Refining a minibinder against an Alteromonas DUF4844 protein

The target is a DUF4844 domain-containing protein from Alteromonas, or possibly one domain of it.

Target sequence: MEYSPLLEVQDQILVITQSTLSELKSFKDSELFAELPGSVPNEKQLLTKLLDSILDTIINGLLQNPSKLWVMETFLPVLEIMQMQDTEAKEHFGDHLEIIMDILNIESSDGFLSYYL

The site is a largely acidic patch of helices and loops. It includes Asp95, Glu98 and Asp102 on a helix, a loop running from Ile106 to Gly111, the neighbouring Ser114 and Tyr115, and Tyr3, Glu8 and Gln10 near the N-terminus.

The 66-residue binder faces this patch with two helices and starts as: MSAEELRELLASFRRASAEASRRAPEIIRQAGGRESPEEVAERIGRIFADVVIQFRRRLRRRLAAA

Modelled complex:
């Protein structure tokens, strides 16, 4: 049997309001990874693209999928990429994913993020 | 950071910790001897690590915002 850290995630119905979506859009429109230098070769550009992909998916699908498990599923492909990055990149990315969790009122990933980051 | 903000962070930390504590024995039972003690400990450890890491990051963000 193949282990997946998604098996540990306890699903939770999310309460999604207009404020929730507005906060996600505002976060997407902010300067993501502002703490990182924006130069070439550019870790900031990579991390921004990856996070942008997650935010677009969530903003467009959250009303139809108000589920903690669904949100963690949207993180998964990007987390697999992030697993191969250095420790500092993982910490910065984790900080940003936890902002998304805060906006969605998700208090814990049940170990899901810690598996990859 | 206000005292009210700190109390909210601590309350959230306590709720997440209590849930992690409730989950640990369930994980042990679900393993049923099919997983090594080390594998079970790693699963439980990741759940508690998330609780601590999220609390630390939230605190850091609140202090930076002040």
């Amino acid at each position: 049997m193949e282990y997946s850290p998604l098996l540990e995630v306890q699903d939770q119905i999310l309460v999604i309001t207009q404020s929730t979506l507005s906060e996600l859009k505002s976060f997407k429109d902010s300067e993501l990874f502002a703490e990182l230098p924006g130069s070439v070769p550019n870790e900031k550009q990579l991390l921004t693209k990856l996070l942008d992909s997650i935010l677009d998916t969530i903003i467009n699908g959250l009303l139809q999928n108000p589920s903690k498990l669904w949100v963690m599923e949207t993180f998964l492909p990007v987390l697999e990429i992030m697993q191969m990055q250095d420790t500092e990149a993982k910490e910065h990315f984790g900080d940003h994913l936890e902002i998304i969790m805060d906006i969605l009122n998700i208090e814990s990933s049940d170990g899901f993020l810690s598996y990859y980051l | 950071m206000s005292a009210e903000e700190l109390r909210e962070l601590l309350a959230s930390f306590r709720r997440a910790s209590a849930e992690a504590s409730r989950r640990a024995p369930e994980i042990i039972r679900q393993a049923g001897g099919r997983e090594s003690p080390e594998e079970v400990a790693e699963r439980i450890g990741r759940i508690f690590a998330d609780v601590v890491i999220q609390f630390r990051r939230r605190l850091r963000r609140r202090l930076a915002a002040a």

All structures and binding effects described here are computed, not measured in a laboratory. Each mutant is made from, and compared with, the best design so far, called the current lead. Swapped residues always belong to the binder, and the partners they contact belong to the target.

We begin on the binder's second helix with Ile47→His + Arg57→Asn. Ile47 rests against Asp110, while Arg57 lies along Gly94, Asp95 and Glu98 and forms salt bridges with both acids. The mutant ranks higher and becomes the current lead. His47 still touches Asp110 and adds hydrogen bonds to its backbone and to Glu8, and Asn57 hydrogen-bonds to Asp95 and Glu98. Elsewhere, the binder's Gln54 loses two hydrogen bonds and its Arg23 leaves Gln10. The new polar contacts may outweigh these losses, but this mutant cannot tell us which swap is responsible.

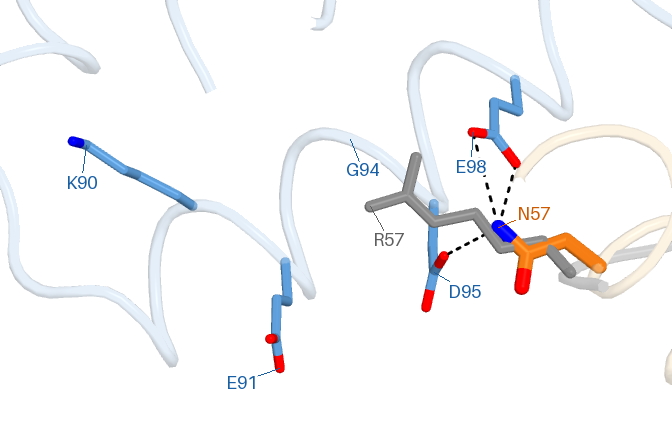
Arg57→Asn near target Asp95 and Glu98, with the old side chain gray, the new one orange and target residues blue. The close-ups each come from a single predicted structure, whose polar contacts are dashed; some don't hold up in repeat predictions, and the text doesn't count them.

Next comes Arg46→Asn + His47→Ile. Arg46 hydrogen-bonds to Tyr3 and lies against Gly111, Ser114 and Tyr115, and His47 links Glu8 with Asp110. Together the swaps are predicted to diminish binding, so the lead stands. Asn46 keeps only Gly111 and Ser114, and Ile47 merely grazes Asp110 and Gly111. Both positions lose hydrogen bonds, and either could account for the drop.

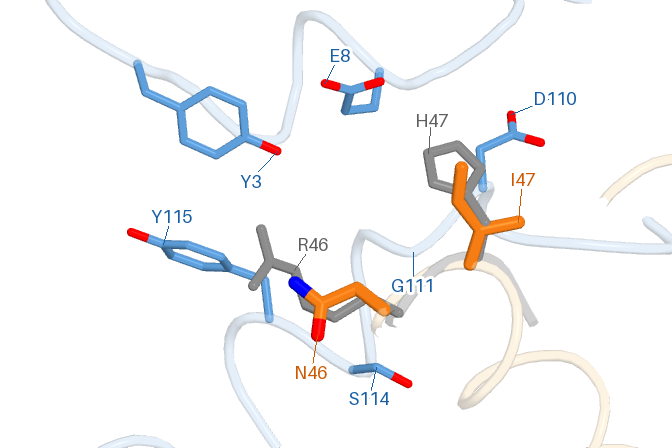
Arg46→Asn + His47→Ile among target Tyr3, Glu8, Asp110, Gly111, Ser114 and Tyr115.

His47→Ile alone replaces the ring that hydrogen-bonds to Glu8 and the Asp110 backbone. This mutant ranks far lower and is dropped. No reliable bound structure emerges. Isoleucine's side chain cannot form hydrogen bonds, which suggests that histidine's polar contacts matter here, although earlier designs with Ile47 do dock.

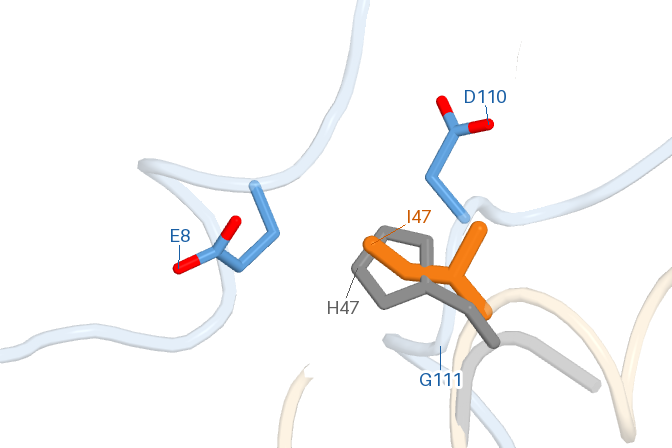
His47→Ile beside target Glu8, Asp110 and Gly111.

The other half of the pair, Arg46→Asn, replaces the side chain reaching Tyr3, Gly111, Ser114 and Tyr115. It is predicted to boost binding and joins the lead. Asn46 sits against Gly111 and Ser114 without touching either tyrosine. A compact residue may simply fit better, and the double mutant's decline now points to Ile47.

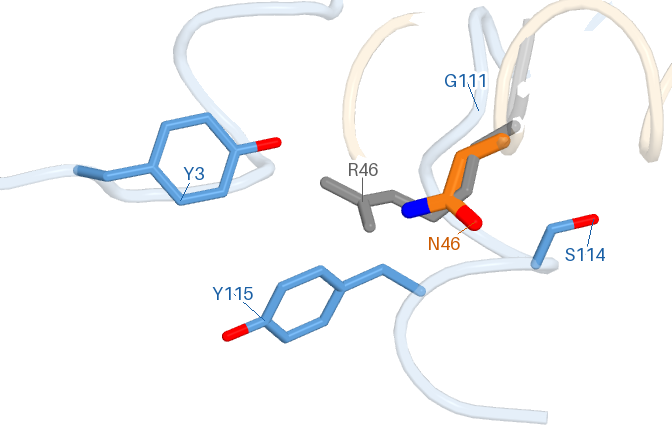
Arg46→Asn with target Tyr3, Gly111, Ser114 and Tyr115.

On the first helix, Glu19→Arg reverses the charge of a residue that only brushes Gln10. The mutant ranks far lower and is discarded. Its placement on the target is uncertain. Extra positive charge might seem suited to an acidic site, and the faint original contact does not explain the loss.

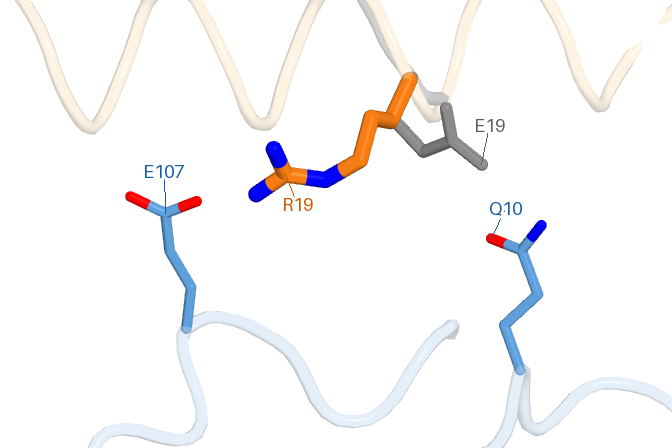
Glu19→Arg, overlaid on the earlier design's pose, near target Gln10 and Glu107.

Asn46→Phe puts an aromatic ring where asparagine meets Gly111 and Ser114. The swap is predicted to diminish binding greatly, so Asn46 stays. Phe46 adds contact with Tyr115, but the binder's Ser12 loses its hydrogen bond to Glu107, its Arg60 loses Asp95, and its Glu19 comes close to the like-charged Asp110. The ring may shift the whole binder. Both bulky residues tried here reach Tyr115, and both trail asparagine.

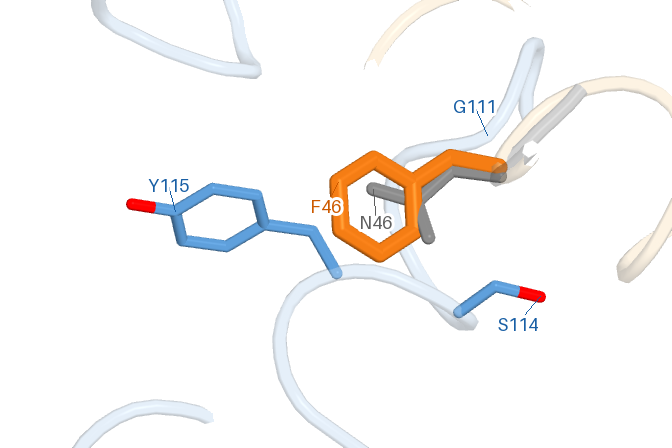
Asn46→Phe against target Gly111, Ser114 and Tyr115.

Glu19→Asp shortens the side chain that skims Gln10 while keeping its charge. The ranking is essentially unchanged, and the lead retains Glu19. Asp19 has no lasting partner on the target, so the touch on Gln10 appears dispensable.

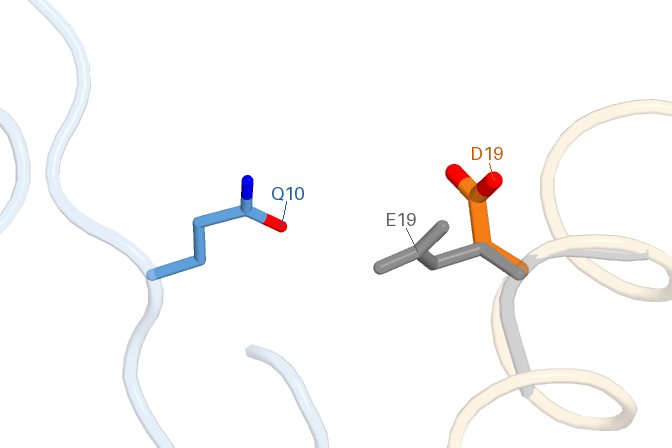
Glu19→Asp near target Gln10.

With Arg43→Leu, the residue replaced lies against Tyr3 and forms a salt bridge with Glu8. This mutant ranks lower and is set aside. Leu43 preserves the Tyr3 contact but cannot pair with Glu8. The missing bridge is the likely cost, even though the binder's Glu19 gains a hydrogen bond to Gln10.

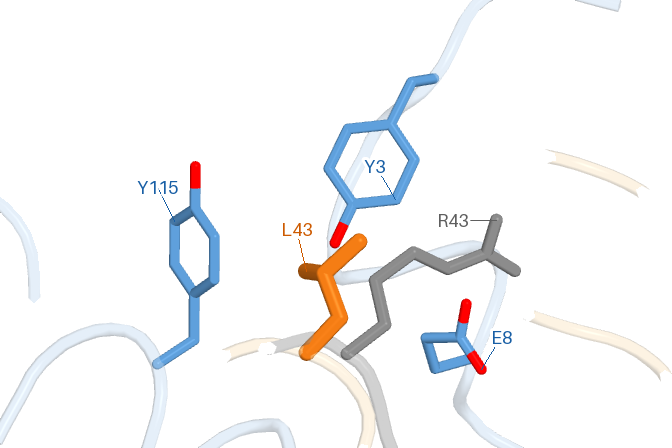
Arg43→Leu with target Tyr3, Glu8 and Tyr115.

Farther along the second helix, Arg60→Tyr changes a residue whose one contact is a salt bridge with Asp95. Predicted binding is greatly diminished, and Arg60 remains. Tyr60 makes no stable contact with the target. A neutral ring probably cannot stand in for a flexible positive side chain at this acidic end of the site.

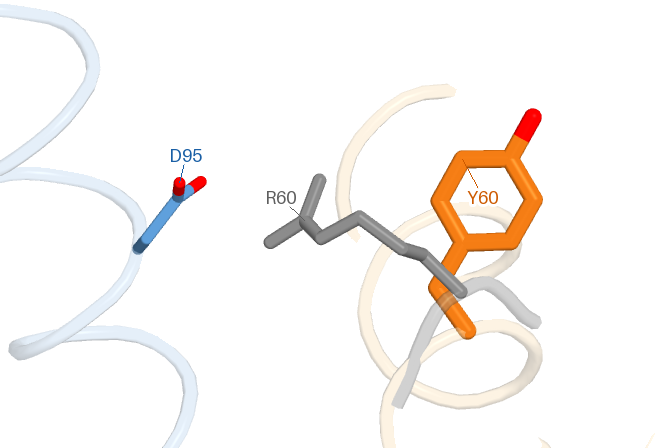
Arg60→Tyr near target Asp95.

Gln54→Arg alters a residue that, in the current lead, only leans on Glu98. The mutant ranks higher and takes over as lead. Arg54 lies against Glu98 and Met101, forms salt bridges with Glu98 and Asp102, and hydrogen-bonds to the backbone of Ile106 and Glu107. Its length and several hydrogen-bond donors apparently let it engage the target's helix and loop at once.

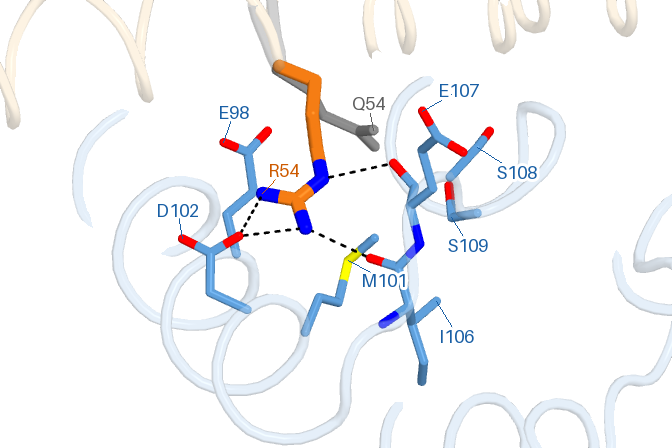
Gln54→Arg among target Glu98, Met101, Asp102, Ile106 and Glu107.

Now consider Asp50→Ala. Asp50 nestles against Gly111 and hydrogen-bonds to Ser109, Ser114 and the backbone of Asp110, Gly111 and Ser114. The swap is predicted to diminish binding sharply and is not kept. The mutant has no dependable docked position. A carboxylate can accept hydrogen bonds from serine hydroxyls and backbone NH groups, whereas a methyl cannot, so an anchor has probably been lost.

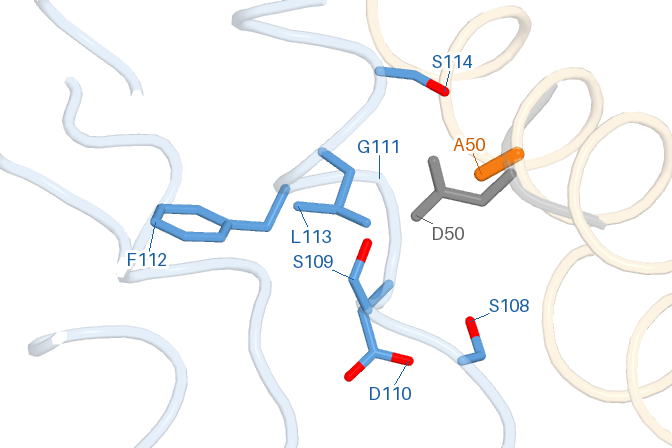
Asp50→Ala, overlaid on the earlier design's pose, beside target Ser108 through Ser114.

Back on the first helix, Ala16→Arg lengthens a side chain that hardly reaches Glu107. It ranks lower, leaving the lead unchanged. Arg16 contacts Glu107 and forms a salt bridge with it, as does the binder's Arg58, but the binder's Arg15 loses its own. The arginines may be competing for one acid, so a new bridge need not be a net gain.

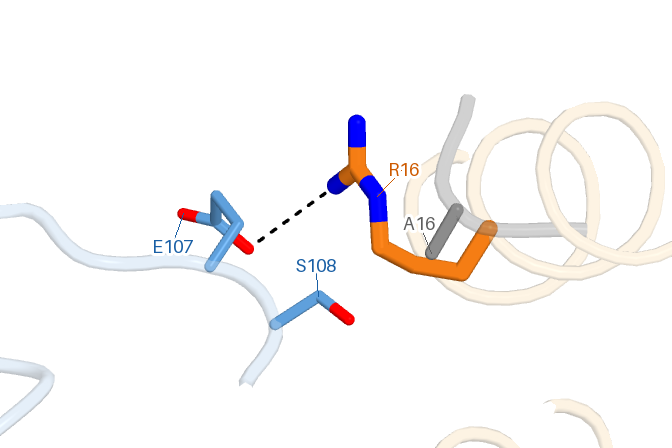
Ala16→Arg beside target Glu107 and Ser108.

Ala16→Asp + Asp50→Gly changes both the light touch on Glu107 and the hydrogen-bond network from Ser109 to Ser114. The pair ranks far lower, and neither swap is carried forward. No trustworthy complex is predicted. Losing Asp50 could be enough, as the alanine mutant suggests. Asp16 might also repel Glu107, but the effects cannot be separated.

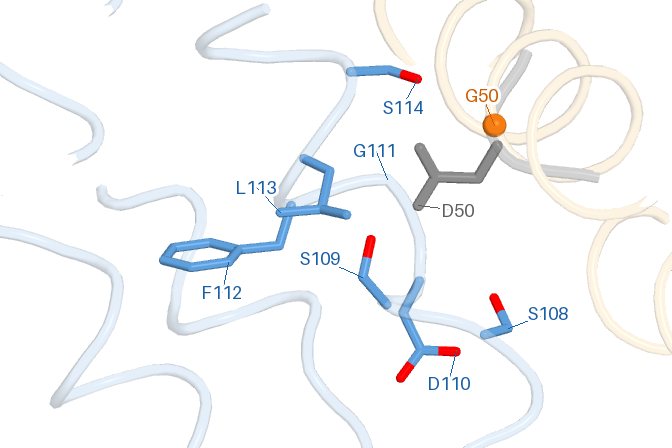
Asp50→Gly, overlaid on the earlier design's pose, beside target Ser108 through Ser114.

Ala16→Val adds two methyl groups to the residue at the fringe of Glu107. This swap is predicted to boost binding and enters the lead. Val16 rests against both Glu107 and Ser108, plausibly filling space that alanine leaves open without adding a competing charge.

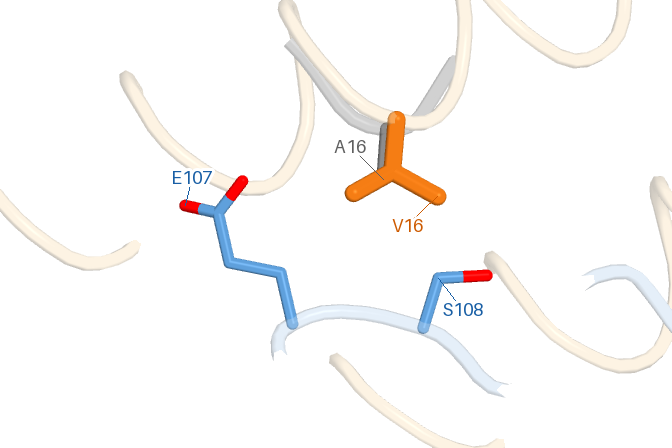
Ala16→Val against target Glu107 and Ser108.

Glu19→Asn puts a neutral amide in place of the acid that grazes Gln10. The mutant ranks far lower, so Glu19 stays. Its binding position is unresolved. Of the residues tried here, only the two acids hold up, which suggests that negative charge matters. Target contacts do not show why, though the charge might steady the binder's own Arg15 and Arg23, each a helical turn away.

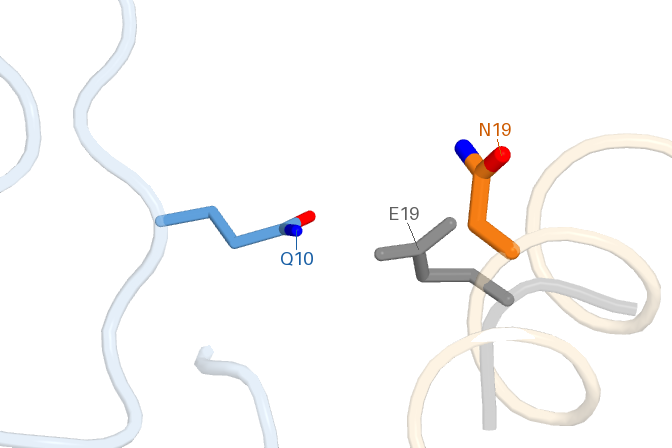
Glu19→Asn near target Gln10.

Val16→Gln exchanges the branched side chain lying against Glu107 and Ser108 for a longer, polar one. It ranks higher and becomes the current lead. Gln16 touches the same two residues, so the contacts alone do not explain the gain. An uncharged amide may suit this polar loop better than valine's hydrocarbon.

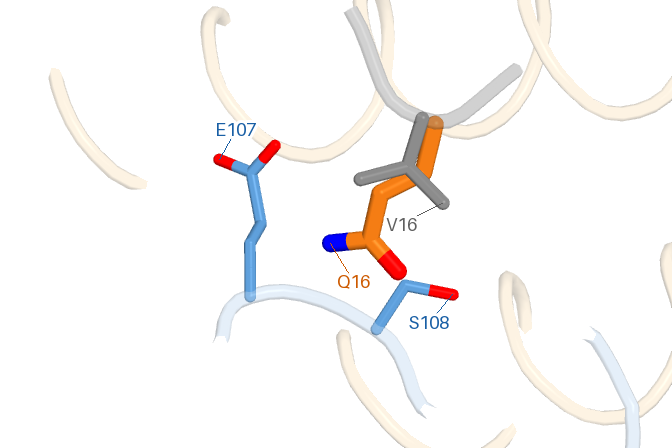
Val16→Gln against target Glu107 and Ser108.

One turn away, Ser12→Tyr enlarges a residue that hydrogen-bonds to Glu107. The prediction is for greatly diminished binding, and Ser12 is kept. Tyr12 lies against Glu107 and bonds to its backbone. Meanwhile the binder's Gln16 gains a hydrogen bond to Glu107 but leaves Ser108, and its Arg61 loses Asp95 and Ile99. The large ring may push the binder out of register.

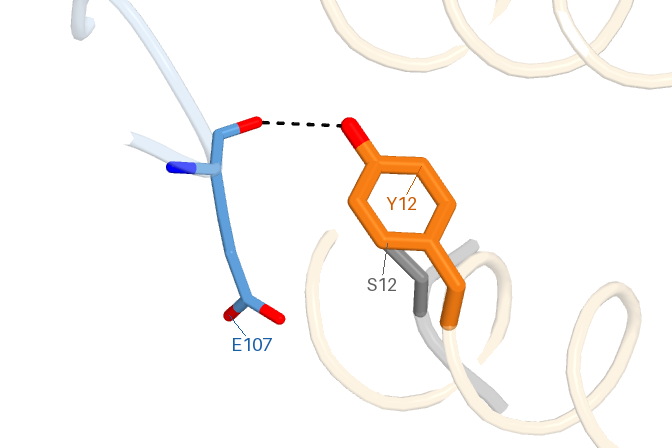
Ser12→Tyr beside target Glu107.

The best design overall carries Ala16→Gln + Arg46→Asn + Ile47→His + Gln54→Arg + Arg57→Asn. It ranks far higher than the start, and its interface is predicted with confidence.

Final sequence: MSAEELRELLASFRRQSAEASRRAPEIIRQAGGRESPEEVAERIGNHFADVVIRFRNRLRRRLAAA

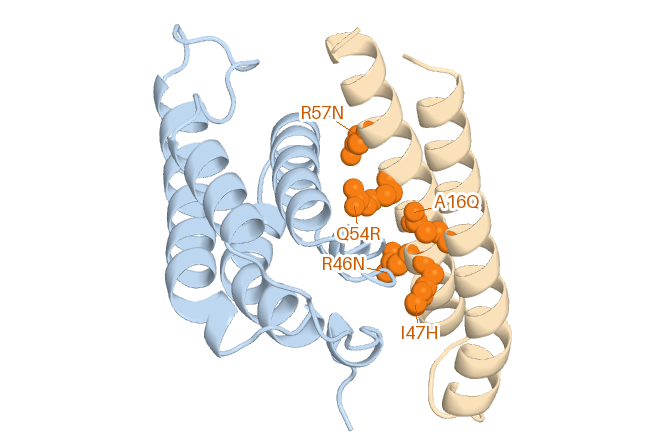
The whole final complex, with the target pale blue, the binder pale orange and side chains that differ from the start as orange spheres.

For this target, the predictions favor a polar core on the binder's second helix. Asp50 supplies a carboxylate to the stretch from Ser109 to Ser114, His47 hydrogen-bonds to Glu8 and the Asp110 backbone, and a compact Asn46 sits against Gly111 and Ser114. Around that core they favor arginines that reach the target's acids: Arg43 for Glu8, Arg54 for Glu98 and Asp102, and Arg60 for Asp95. The binder's Arg15, Arg23, Arg58 and Arg61 also form salt bridges but are never swapped, and Asn57, which bonds to Glu98, is never tested alone.

On the first helix, the predictions favor a small hydrogen-bonding Ser12, an uncharged residue larger than alanine at 16, with glutamine the best tried, and an acid at 19. They disfavor aromatic rings at 12, 46 and 60, hydrocarbon side chains at 43 and 47, and loss of the carboxylate at 19 or 50. Acidic as the site is, arginine is also best avoided at 16, 19 and 46.